# Mutating an antibody Fv against a Rhodococcus GntR family regulator

Target sequence: MRQRIPSIAERTEVAIELGIIKPGEELTPRLQKKLAQTIQIAEGEEAEAVEAAASDPVVLIAKVHADLLKAGLTSFAADRIAAAIAPQIWRDN

Starting antibody Fv: VH: QVQLVQSGAEVKKPGASVKVSCKVSGYNFNHLVIHWVRQAPGKGLEWMGGFIIILEFAIYAQKFQGRVTMTEDTSTDTAYMELSSLRSEDTAVYYCATSSLNPRRFGVFSPWGRGTLVTVSS VL: QSALTQPPSASGSPGQSVTISCTGTSSDVRYLDYVSWYQQHPGKAPKLMIYEVSKRASGVPDRFSGSKSGNTASLTVSGLQAEDEADYYCSSYLSLRSPAVFGTGTKVTVL

This is the structural model for those sequences.
Amino acid sequence: MRQRIPSIAERTEVAIELGIIKPGEELTPRLQKKLAQTIQIAEGEEAEAVEAAASDPVVLIAKVHADLLKAGLTSFAADRIAAAIAPQIWRDN
Amino acid sequence: QVQLVQSGAEVKKPGASVKVSCKVSGYNFNHLVIHWVRQAPGKGLEWMGGFIIILEFAIYAQKFQGRVTMTEDTSTDTAYMELSSLRSEDTAVYYCATSSLNPRRFGVFSPWGRGTLVTVSS
Amino acid sequence: QSALTQPPSASGSPGQSVTISCTGTSSDVRYLDYVSWYQQHPGKAPKLMIYEVSKRASGVPDRFSGSKSGNTASLTVSGLQAEDEADYYCSSYLSLRSPAVFGTGTKVTVL
């Protein structure tokens, strides 16, 4: 598991947006390290949110519908079956 | 499961200071932003500021700049908000809330503490 | 920038829909890409319902939906139930230094 190392420019932009420094000021070595860690944590949380969205009930219902079509059901039958089980998928997720 | 436990209600006189605590459990404290939001009786929500734990850096709403100090103690995973020079209009419920370091969700507050009532009266 | 404007109240009968507007004054409507909605019952802390305009927080029923158009974000509560009677606040993100500008609040009454 390898974390991306944010550039000096990325860290500087975040620091300016937060008001830690003004444009044109330089970051101390301590703040450089802490800002890099901050950006890495934020990117890790975004990656986790993307993975969690893969268990989204809407995505799961759409997959059930698609699998029913692949099994040879008509679109009408697949729609009715997906609608019948959607409440349980929503409750379970 | 992230939980926020706030200190109890306070009664203060005008001119005093109050310090409200917010103990966090169930998550890495260092990965959080702790925000403070107040609500006067019958009124709306008002953001006071936020503390980015890993950066040890506070951002204060302009209205409170100079009267509010936000701090933390990482040994107890506790955030603090201190408001000085209290006036009667500072009577409110003071909430702590957390957000992500992710810029997309930096302003998205969940969960919230249950609130701390601060009453300022003579 | 000041608070976002919401109607002070809205009402509906059980099973109906209620829509709450949240209107800003900024010409840069990109700040509305980060609108959140909070529900607050009397005596309770706010609860996150919607974030990033239309994403439901965990455990929030699908009868709560969010949208935006122009300089207005909207929360719609369909299939209105008694427990939906509460105050609702929008918030927007302006910057890392102003991450939450709250709306004026809307009291929803279920008739």
């Amino acid at each position: 598991m390898r974390q991306r190392i944010p550039s000096i420019a990325e860290r500087t932009e975040v620091a300016i947006e937060l008001g830690i420094i003004k444009p044109g000021e330089e970051l101390t070595p301590r703040l450089q390290k802490k800002l890099a860690q901050t950006i890495q944590i934020a990117e890790g949380e975004e990656a986790e949110a993307v993975e969690a969205a893969a268990s989204d009930p809407v995505v799961l219902i759409a997959k059930v519908h698609a699998d029913l079509l692949k099994a040879g059901l008509t679109s009408f039958a697949a729609d009715r079956i997906a609608a019948a089980i959607a409440p349980q998928i929503w409750r379970d997720n | 499961q992230v939980q926020l436990v706030q200190s109890g209600a306070e009664v203060k006189k005008p001119g005093a200071s109050v310090k409200v605590s917010c103990k966090v459990s169930g998550y890495n404290f260092n990965h959080l932003v702790i925000h403070w939001v107040r609500q006067a009786p019958g009124k709306g929500l008002e953001w006071m500021g936020g503390f980015i734990i890993i950066l040890e850096f506070a951002i204060y709403a302009q209205k409170f700049q100079g009267r509010v100090t936000m701090t933390e103690d990482t040994s107890t995973d506790t955030a603090y908000m201190e408001l000085s020079s209290l006036r009667s209009e500072d009577t409110a419920v003071y909430y702590c809330a957390t957000s992500s370091l992710n810029p997309r969700r930096f302003g998205v507050f969940s969960p919230w503490g249950r609130g701390t009532l601060v009453t300022v009266s003579s | 920038q000041s608070a976002l404007t919401q109607p002070p109240s809205a009402s509906g009968s059980p099973g109906q829909s209620v829509t709450i507007s949240c209107t800003g004054t900024s010409s840069d409507v990109r700040y509305l890409d980060y609108v959140s909605w909070y529900q607050q019952h009397p005596g309770k802390a706010p609860k996150l319902m919607i974030y990033e305009v239309s994403k439901r927080a965990s455990g929030v029923p699908d009868r709560f939906s969010g949208s935006k158009s122009g300089n207005t974000a909207s929360l719609t509560v369909s299939g209105l139930q008694a427990e939906d009677e509460a105050d609702y606040y929008c918030s927007s993100y302006l910057s890392l230094r102003s991450p939450a500008v709250f709306g004026t609040g809307t009291k929803v009454t279920v008739l």

The target is a GntR family transcriptional regulator from an unclassified Rhodococcus, possibly just one domain of it. The site is mostly helical. On one side, Glu17 and Leu18 lead into a loop at Gly19 and Ile20. A second stretch runs from basic Arg30 and Lys34, through Thr38, Ile41 and Ala42, to acidic Glu45 and Glu46.

Antibody residues are marked HC (heavy chain) or LC (light chain) and numbered sequentially along each chain; unmarked residues are the target's. Every structure here is predicted, and every binding outcome is inferred from those structures rather than measured. Each variant is built on and compared with the reference, the best design so far.

## LC leucine 96 to arginine

Q: What does mutating LC leucine 96 to arginine, in CDR-L3, do?

A: It gives a predicted gain and becomes the reference. Like the leucine, the arginine rests against the target's Glu17 and Leu18, but it adds a salt bridge to Glu17. Its long carbon stem probably preserves the packing while its positive tip answers the acid.

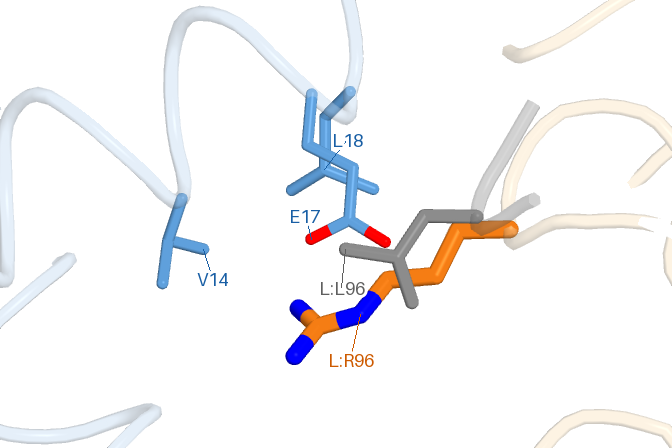
LC leucine 96 to arginine, with the old side chain gray, the new one orange, and target Val14, Glu17 and Leu18 blue. In every panel, a dashed line is a polar contact in that particular model; the discussion ignores those that don't recur across predictions.

## HC proline 103 to arginine, LC arginine 97 to lysine

Q: How does HC proline 103 to arginine fare with LC arginine 97 to lysine?

A: The pair is computed to be unfavorable. In CDR-H3, the proline only grazes Ala42, whereas HC Arg103 forms a salt bridge with Glu17. However, LC Lys97 gives up the arginine's contact with Leu18, and HC Arg104 loses its bridge to Glu46. The new charge pair apparently does not cover those costs.

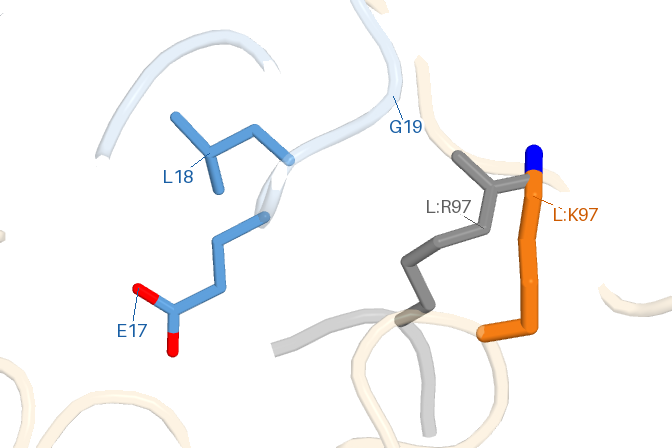
LC arginine 97 to lysine, beside target Glu17, Leu18 and Gly19.

## HC phenylalanine 57 to tyrosine

Q: What about HC phenylalanine 57 to tyrosine, in CDR-H2?

A: Predicted binding is about the same, so the reference stays. The phenylalanine lies against Gly19 and Ile20. Tyrosine keeps the Ile20 contact and hydrogen bonds to the Gly19 backbone, a bond that may only repay the cost of taking its hydroxyl out of water.

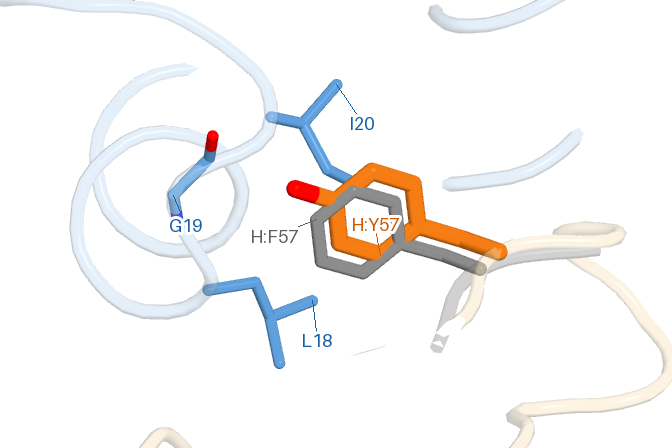
HC phenylalanine 57 to tyrosine, with target Leu18, Gly19 and Ile20.

## HC glutamate 56 to glutamine, LC arginine 96 to glycine

Q: What follows from HC glutamate 56 to glutamine plus LC arginine 96 to glycine?

A: This variant comes out behind in the prediction. The neutral glutamine loses the glutamate's salt bridges to Arg30 and Lys34. The glycine, with no side chain to offer Glu17 and Leu18, merely brushes Gly19. The antibody shifts, and CDR-H3 hydrogen bonds to Glu45 and Glu46 disappear. Either mutation could be responsible.

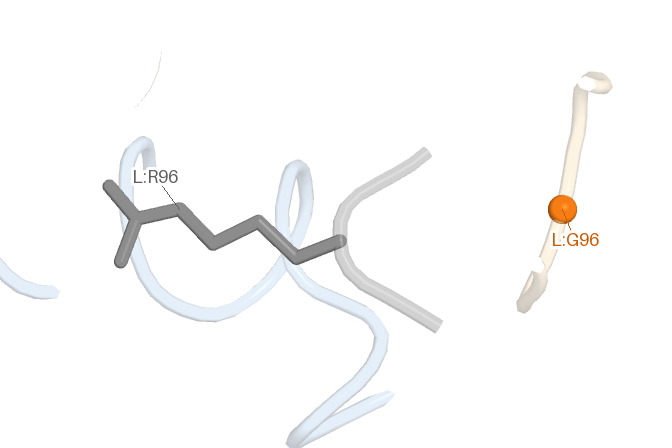
LC arginine 96 to glycine, with the old binder laid onto the new pose and no target residue near enough to draw.

## HC histidine 31 to valine, HC leucine 101 to proline

Q: What happens when HC histidine 31 to valine joins HC leucine 101 to proline?

A: The result is a large predicted loss. In the reference, HC His31 of CDR-H1 touches Ile41, and HC Leu101 covers Thr38 and Ile41. The variant cannot be placed reliably, so its contacts are unknown. Smaller side chains may uncover this patch, and proline may also distort CDR-H3.

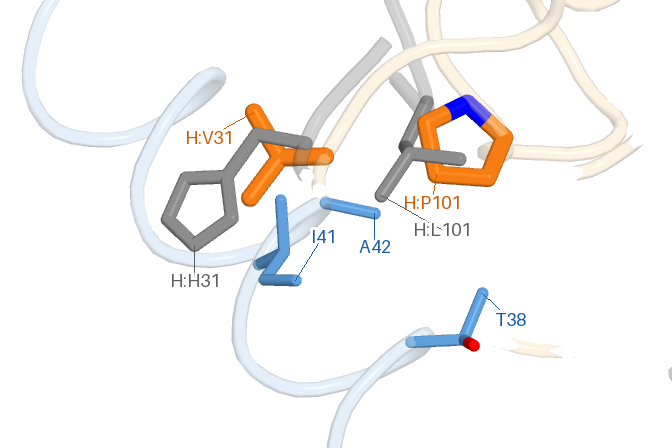
HC leucine 101 to proline and HC histidine 31 to valine, with target Thr38, Ile41 and Ala42.

## HC isoleucine 59 to tyrosine, HC asparagine 102 to isoleucine

Q: How do HC isoleucine 59 to tyrosine and HC asparagine 102 to isoleucine do together?

A: They are predicted to diminish binding. HC Tyr59 loses a marginal contact with Leu18. HC Ile102 lies against Glu45 and Glu46 but cannot make the asparagine's hydrogen bond to Glu46. Among other rearrangements, HC Arg105 loses its salt bridge to Glu46. The effects of the two mutations cannot be separated here.

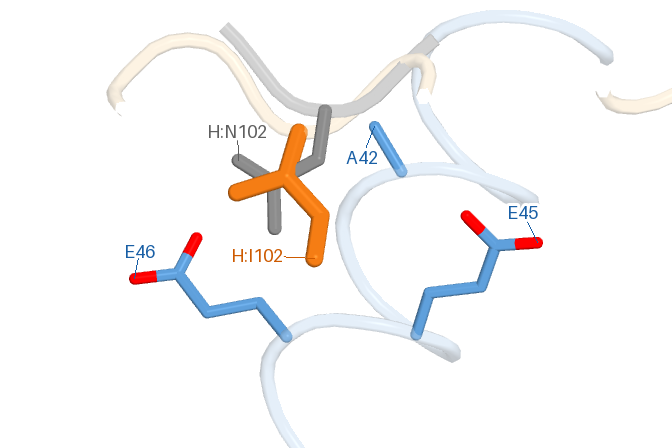
HC asparagine 102 to isoleucine, near target Ala42, Glu45 and Glu46.

## HC isoleucine 54 to glutamate, HC phenylalanine 57 to serine

Q: What is the effect of HC isoleucine 54 to glutamate with HC phenylalanine 57 to serine?

A: It is computed to be strongly unfavorable. HC Ile54 sits against Gln37 and makes a backbone hydrogen bond to Lys34, while HC Phe57 covers Gly19 and Ile20. With both replaced, no dependable binding arrangement emerges. Stripping two hydrophobic side chains from CDR-H2 is a plausible cause.

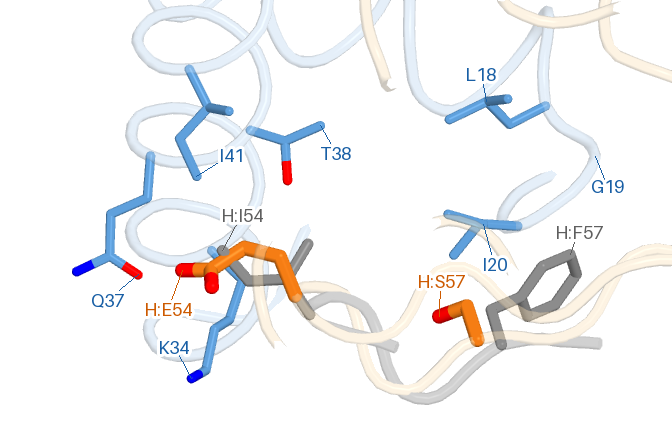
HC isoleucine 54 to glutamate and HC phenylalanine 57 to serine, with target residues including Gly19, Ile20, Lys34 and Gln37.

## HC phenylalanine 57 to histidine, LC arginine 96 to leucine

Q: Where does HC phenylalanine 57 to histidine plus LC arginine 96 to leucine land?

A: It comes out roughly level in the prediction, and neither mutation is kept. The histidine retains the Ile20 contact and hydrogen bonds to the Leu18 backbone. LC Leu96 still meets Glu17 and Leu18 but forms no salt bridge, and HC Glu56 loses its bridge to Lys34. Since leucine alone trails arginine at LC position 96, the tie suggests that the histidine compensates.

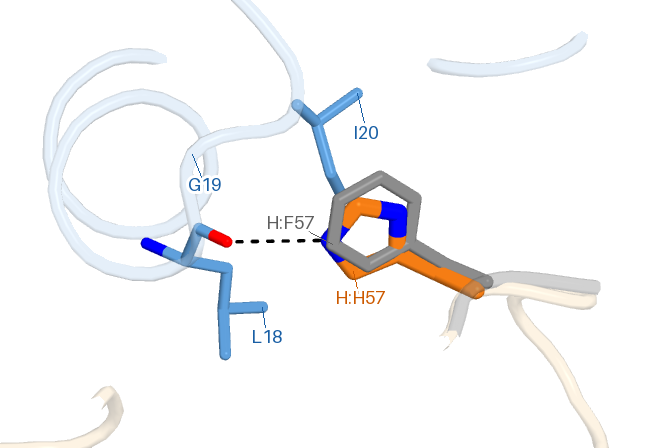
HC phenylalanine 57 to histidine, with target Leu18, Gly19 and Ile20.

## HC leucine 101 to valine, HC arginine 105 to tyrosine

Q: How does the design respond to HC leucine 101 to valine and HC arginine 105 to tyrosine?

A: It shows a predicted loss. Valine still reaches Thr38 and Ile41, but tyrosine hardly meets Glu46, the arginine's salt bridge partner. The missing bridge may matter, though the shorter valine could also fit less snugly.

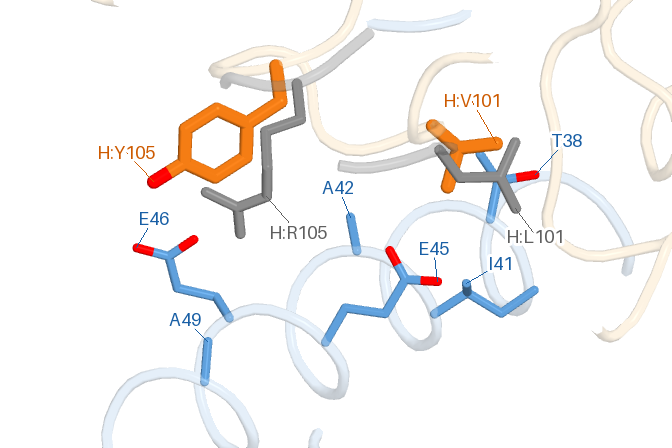
HC leucine 101 to valine and HC arginine 105 to tyrosine, with target residues including Thr38, Ile41 and Glu46.

## HC leucine 101 to tyrosine, HC asparagine 102 to glycine

Q: What comes of HC leucine 101 to tyrosine alongside HC asparagine 102 to glycine?

A: The variant falls far behind in the prediction. The original residues cover Thr38 and Ile41 and hydrogen bond to Glu46; the new complex is too uncertain to read. Tyrosine may be too bulky for the leucine's place, and glycine may loosen the loop.

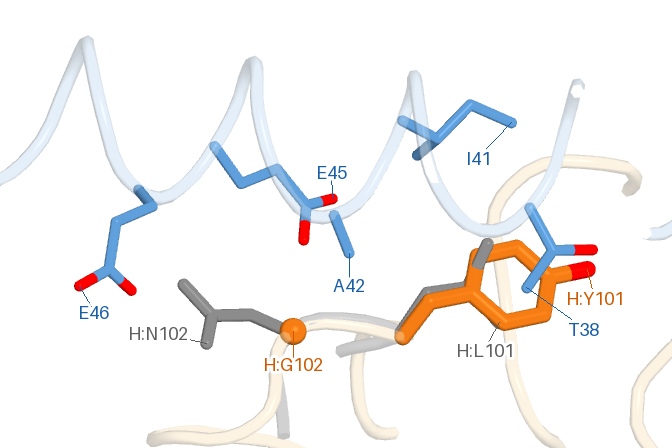
HC leucine 101 to tyrosine and HC asparagine 102 to glycine, with target Thr38, Ile41, Ala42, Glu45 and Glu46.

## LC arginine 96 to threonine

Q: What does LC arginine 96 to threonine do on its own?

A: This mutation is predicted to diminish binding. Threonine loses the salt bridge and the packing against Glu17 and Leu18, and only skims Ile16 and Gly19. The antibody moves, as it does in the glycine variant, and HC Glu56 loses its bridge to Lys34. A long side chain here seems to help hold the binding orientation.

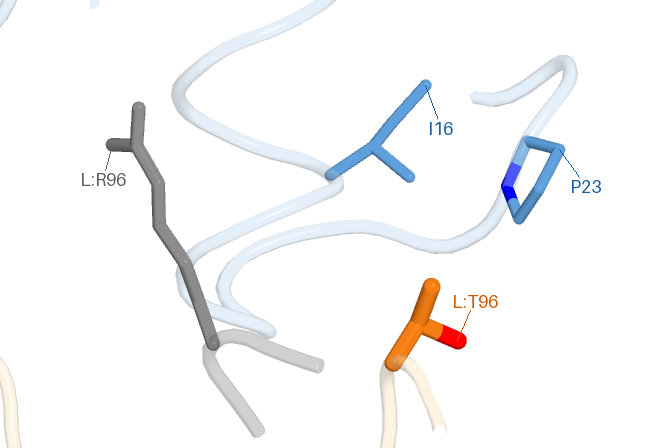
LC arginine 96 to threonine, with the old binder laid onto the new pose, near target Ile16 and Pro23.

## HC arginine 105 to leucine, LC arginine 97 to lysine

Q: How does HC arginine 105 to leucine combine with LC arginine 97 to lysine?

A: The combination is computed to be unfavorable. This time LC Lys97 keeps the contact with Leu18, but HC Leu105 loses the Glu46 salt bridge and finds no lasting partner. That unreplaced contact is a likely cause, although the lysine may contribute.

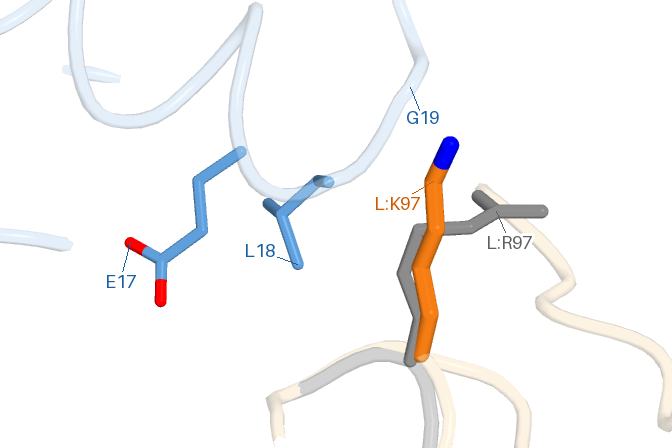
LC arginine 97 to lysine, with target Glu17, Leu18 and Gly19.

## HC isoleucine 59 to methionine, HC asparagine 102 to glutamate

Q: What about HC isoleucine 59 to methionine with HC asparagine 102 to glutamate?

A: A predicted loss results. Methionine, like isoleucine, scarcely reaches Leu18. HC Glu102 lies against Glu45 and Glu46, putting a negative charge beside the asparagine's former hydrogen bond partner, and HC Arg105 loses its bridge to Glu46. Charge repulsion is a reasonable explanation.

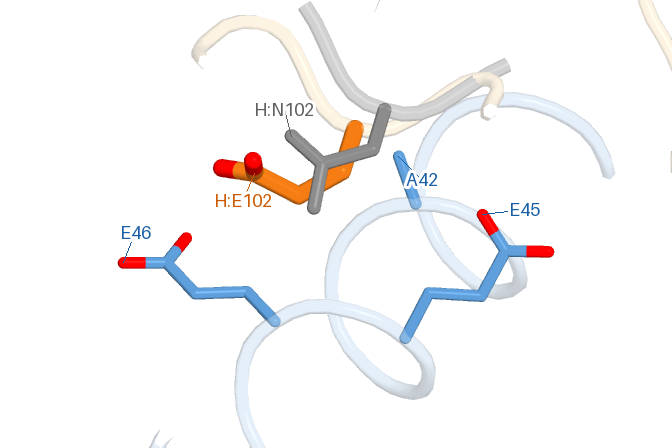
HC asparagine 102 to glutamate, beside target Ala42, Glu45 and Glu46.

## HC phenylalanine 57 to histidine, HC arginine 105 to tryptophan

Q: How does HC phenylalanine 57 to histidine fare with HC arginine 105 to tryptophan?

A: The pair is predicted to boost binding, and both mutations join LC Arg96 in the reference. The histidine again hydrogen bonds to the Leu18 backbone and touches Ile20. Tryptophan trades the Glu46 salt bridge for packing across Glu45, Glu46 and Ala49, while HC Asn102 settles against Ala42 and bonds to its backbone. The broad ring may supply contact that tyrosine and leucine do not, but neither mutation is tested alone.

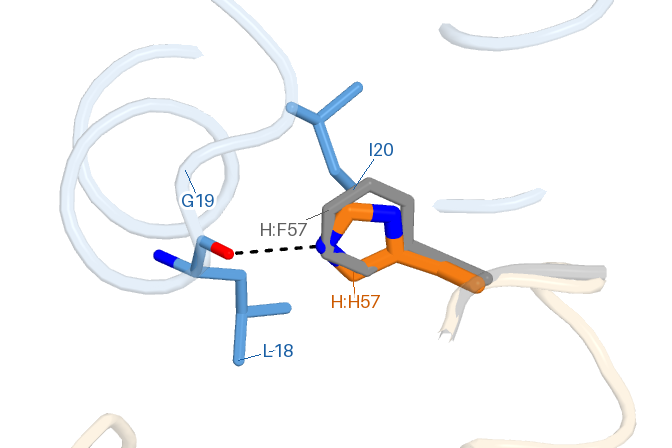
HC phenylalanine 57 to histidine, next to target Leu18, Gly19 and Ile20.

## HC isoleucine 53 to proline, HC asparagine 102 to isoleucine

Q: What happens with HC isoleucine 53 to proline and HC asparagine 102 to isoleucine?

A: This variant comes out ahead in the prediction and becomes the reference. HC Ile102 gives up hydrogen bonds to Ala42 and Glu46 and nestles against Ala42, Glu45 and Glu46. Glu45 now bonds to HC Tyr27 and HC His31 instead of HC Ser100. HC Ile54 gains contact with Thr38, while HC Trp105 leaves both glutamates.

Neither residue at HC position 53 touches the target steadily, so any effect of proline is probably on loop shape. HC Ile102 also appears in an earlier losing pair, and the contacts do not settle why the outcomes differ.

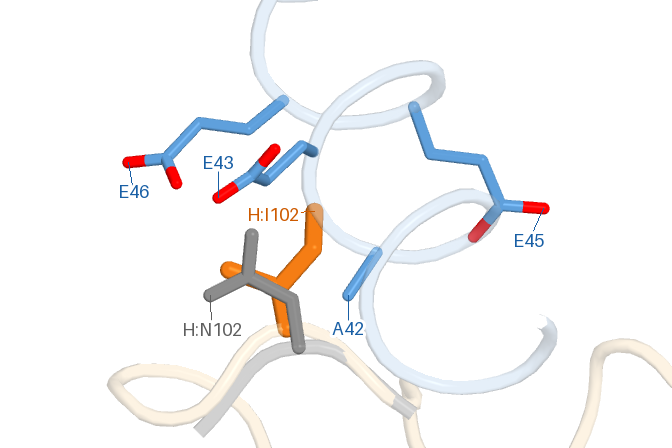
HC asparagine 102 to isoleucine, with target Ala42, Glu43, Glu45 and Glu46.

## The resulting design

The best design overall carries LC Arg96, HC Pro53, HC His57, HC Ile102 and HC Trp105. It comes out far ahead of the start in the prediction, with moderate confidence in the modelled interface.

Its sequence: VH: QVQLVQSGAEVKKPGASVKVSCKVSGYNFNHLVIHWVRQAPGKGLEWMGGFIPILEHAIYAQKFQGRVTMTEDTSTDTAYMELSSLRSEDTAVYYCATSSLIPRWFGVFSPWGRGTLVTVSS VL: QSALTQPPSASGSPGQSVTISCTGTSSDVRYLDYVSWYQQHPGKAPKLMIYEVSKRASGVPDRFSGSKSGNTASLTVSGLQAEDEADYYCSSYLSRRSPAVFGTGTKVTVL

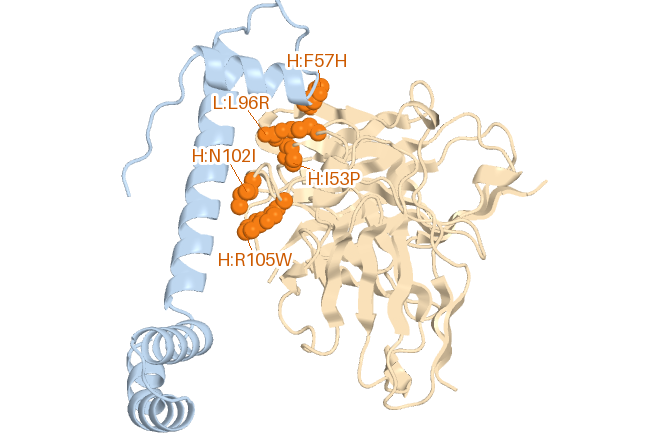
The whole final complex, with the target pale blue, the binder pale orange and side chains that differ from the start as orange spheres.

## What this target wants from a binder

Around Glu17 and Leu18, the predictions favor a long, positive side chain at LC position 96, with LC Arg97 retained beside it. Against the Ile20 loop they favor a ring at HC position 57, where histidine also bonds to the target backbone.

Along the second stretch, the favored design pairs HC Glu56 with Arg30 and Lys34, and lays hydrophobic HC Ile54, HC Leu55 and HC Leu101 over the surface from Lys34 to Ile41. The acidic end takes a mixture: hydrogen bonds from HC Tyr27 and HC His31, a salt bridge from HC Arg104, and packing from HC Ile102 and HC Trp105.

The predictions disfavor small residues at LC position 96. Judging from paired mutations only, they also disfavor an acid at HC position 102 and replacements at HC position 105 that lose touch with the helix. The largest predicted losses come from pairs that put proline or tyrosine at HC position 101, or that swap HC Ile54 and HC Phe57 for glutamate and serine.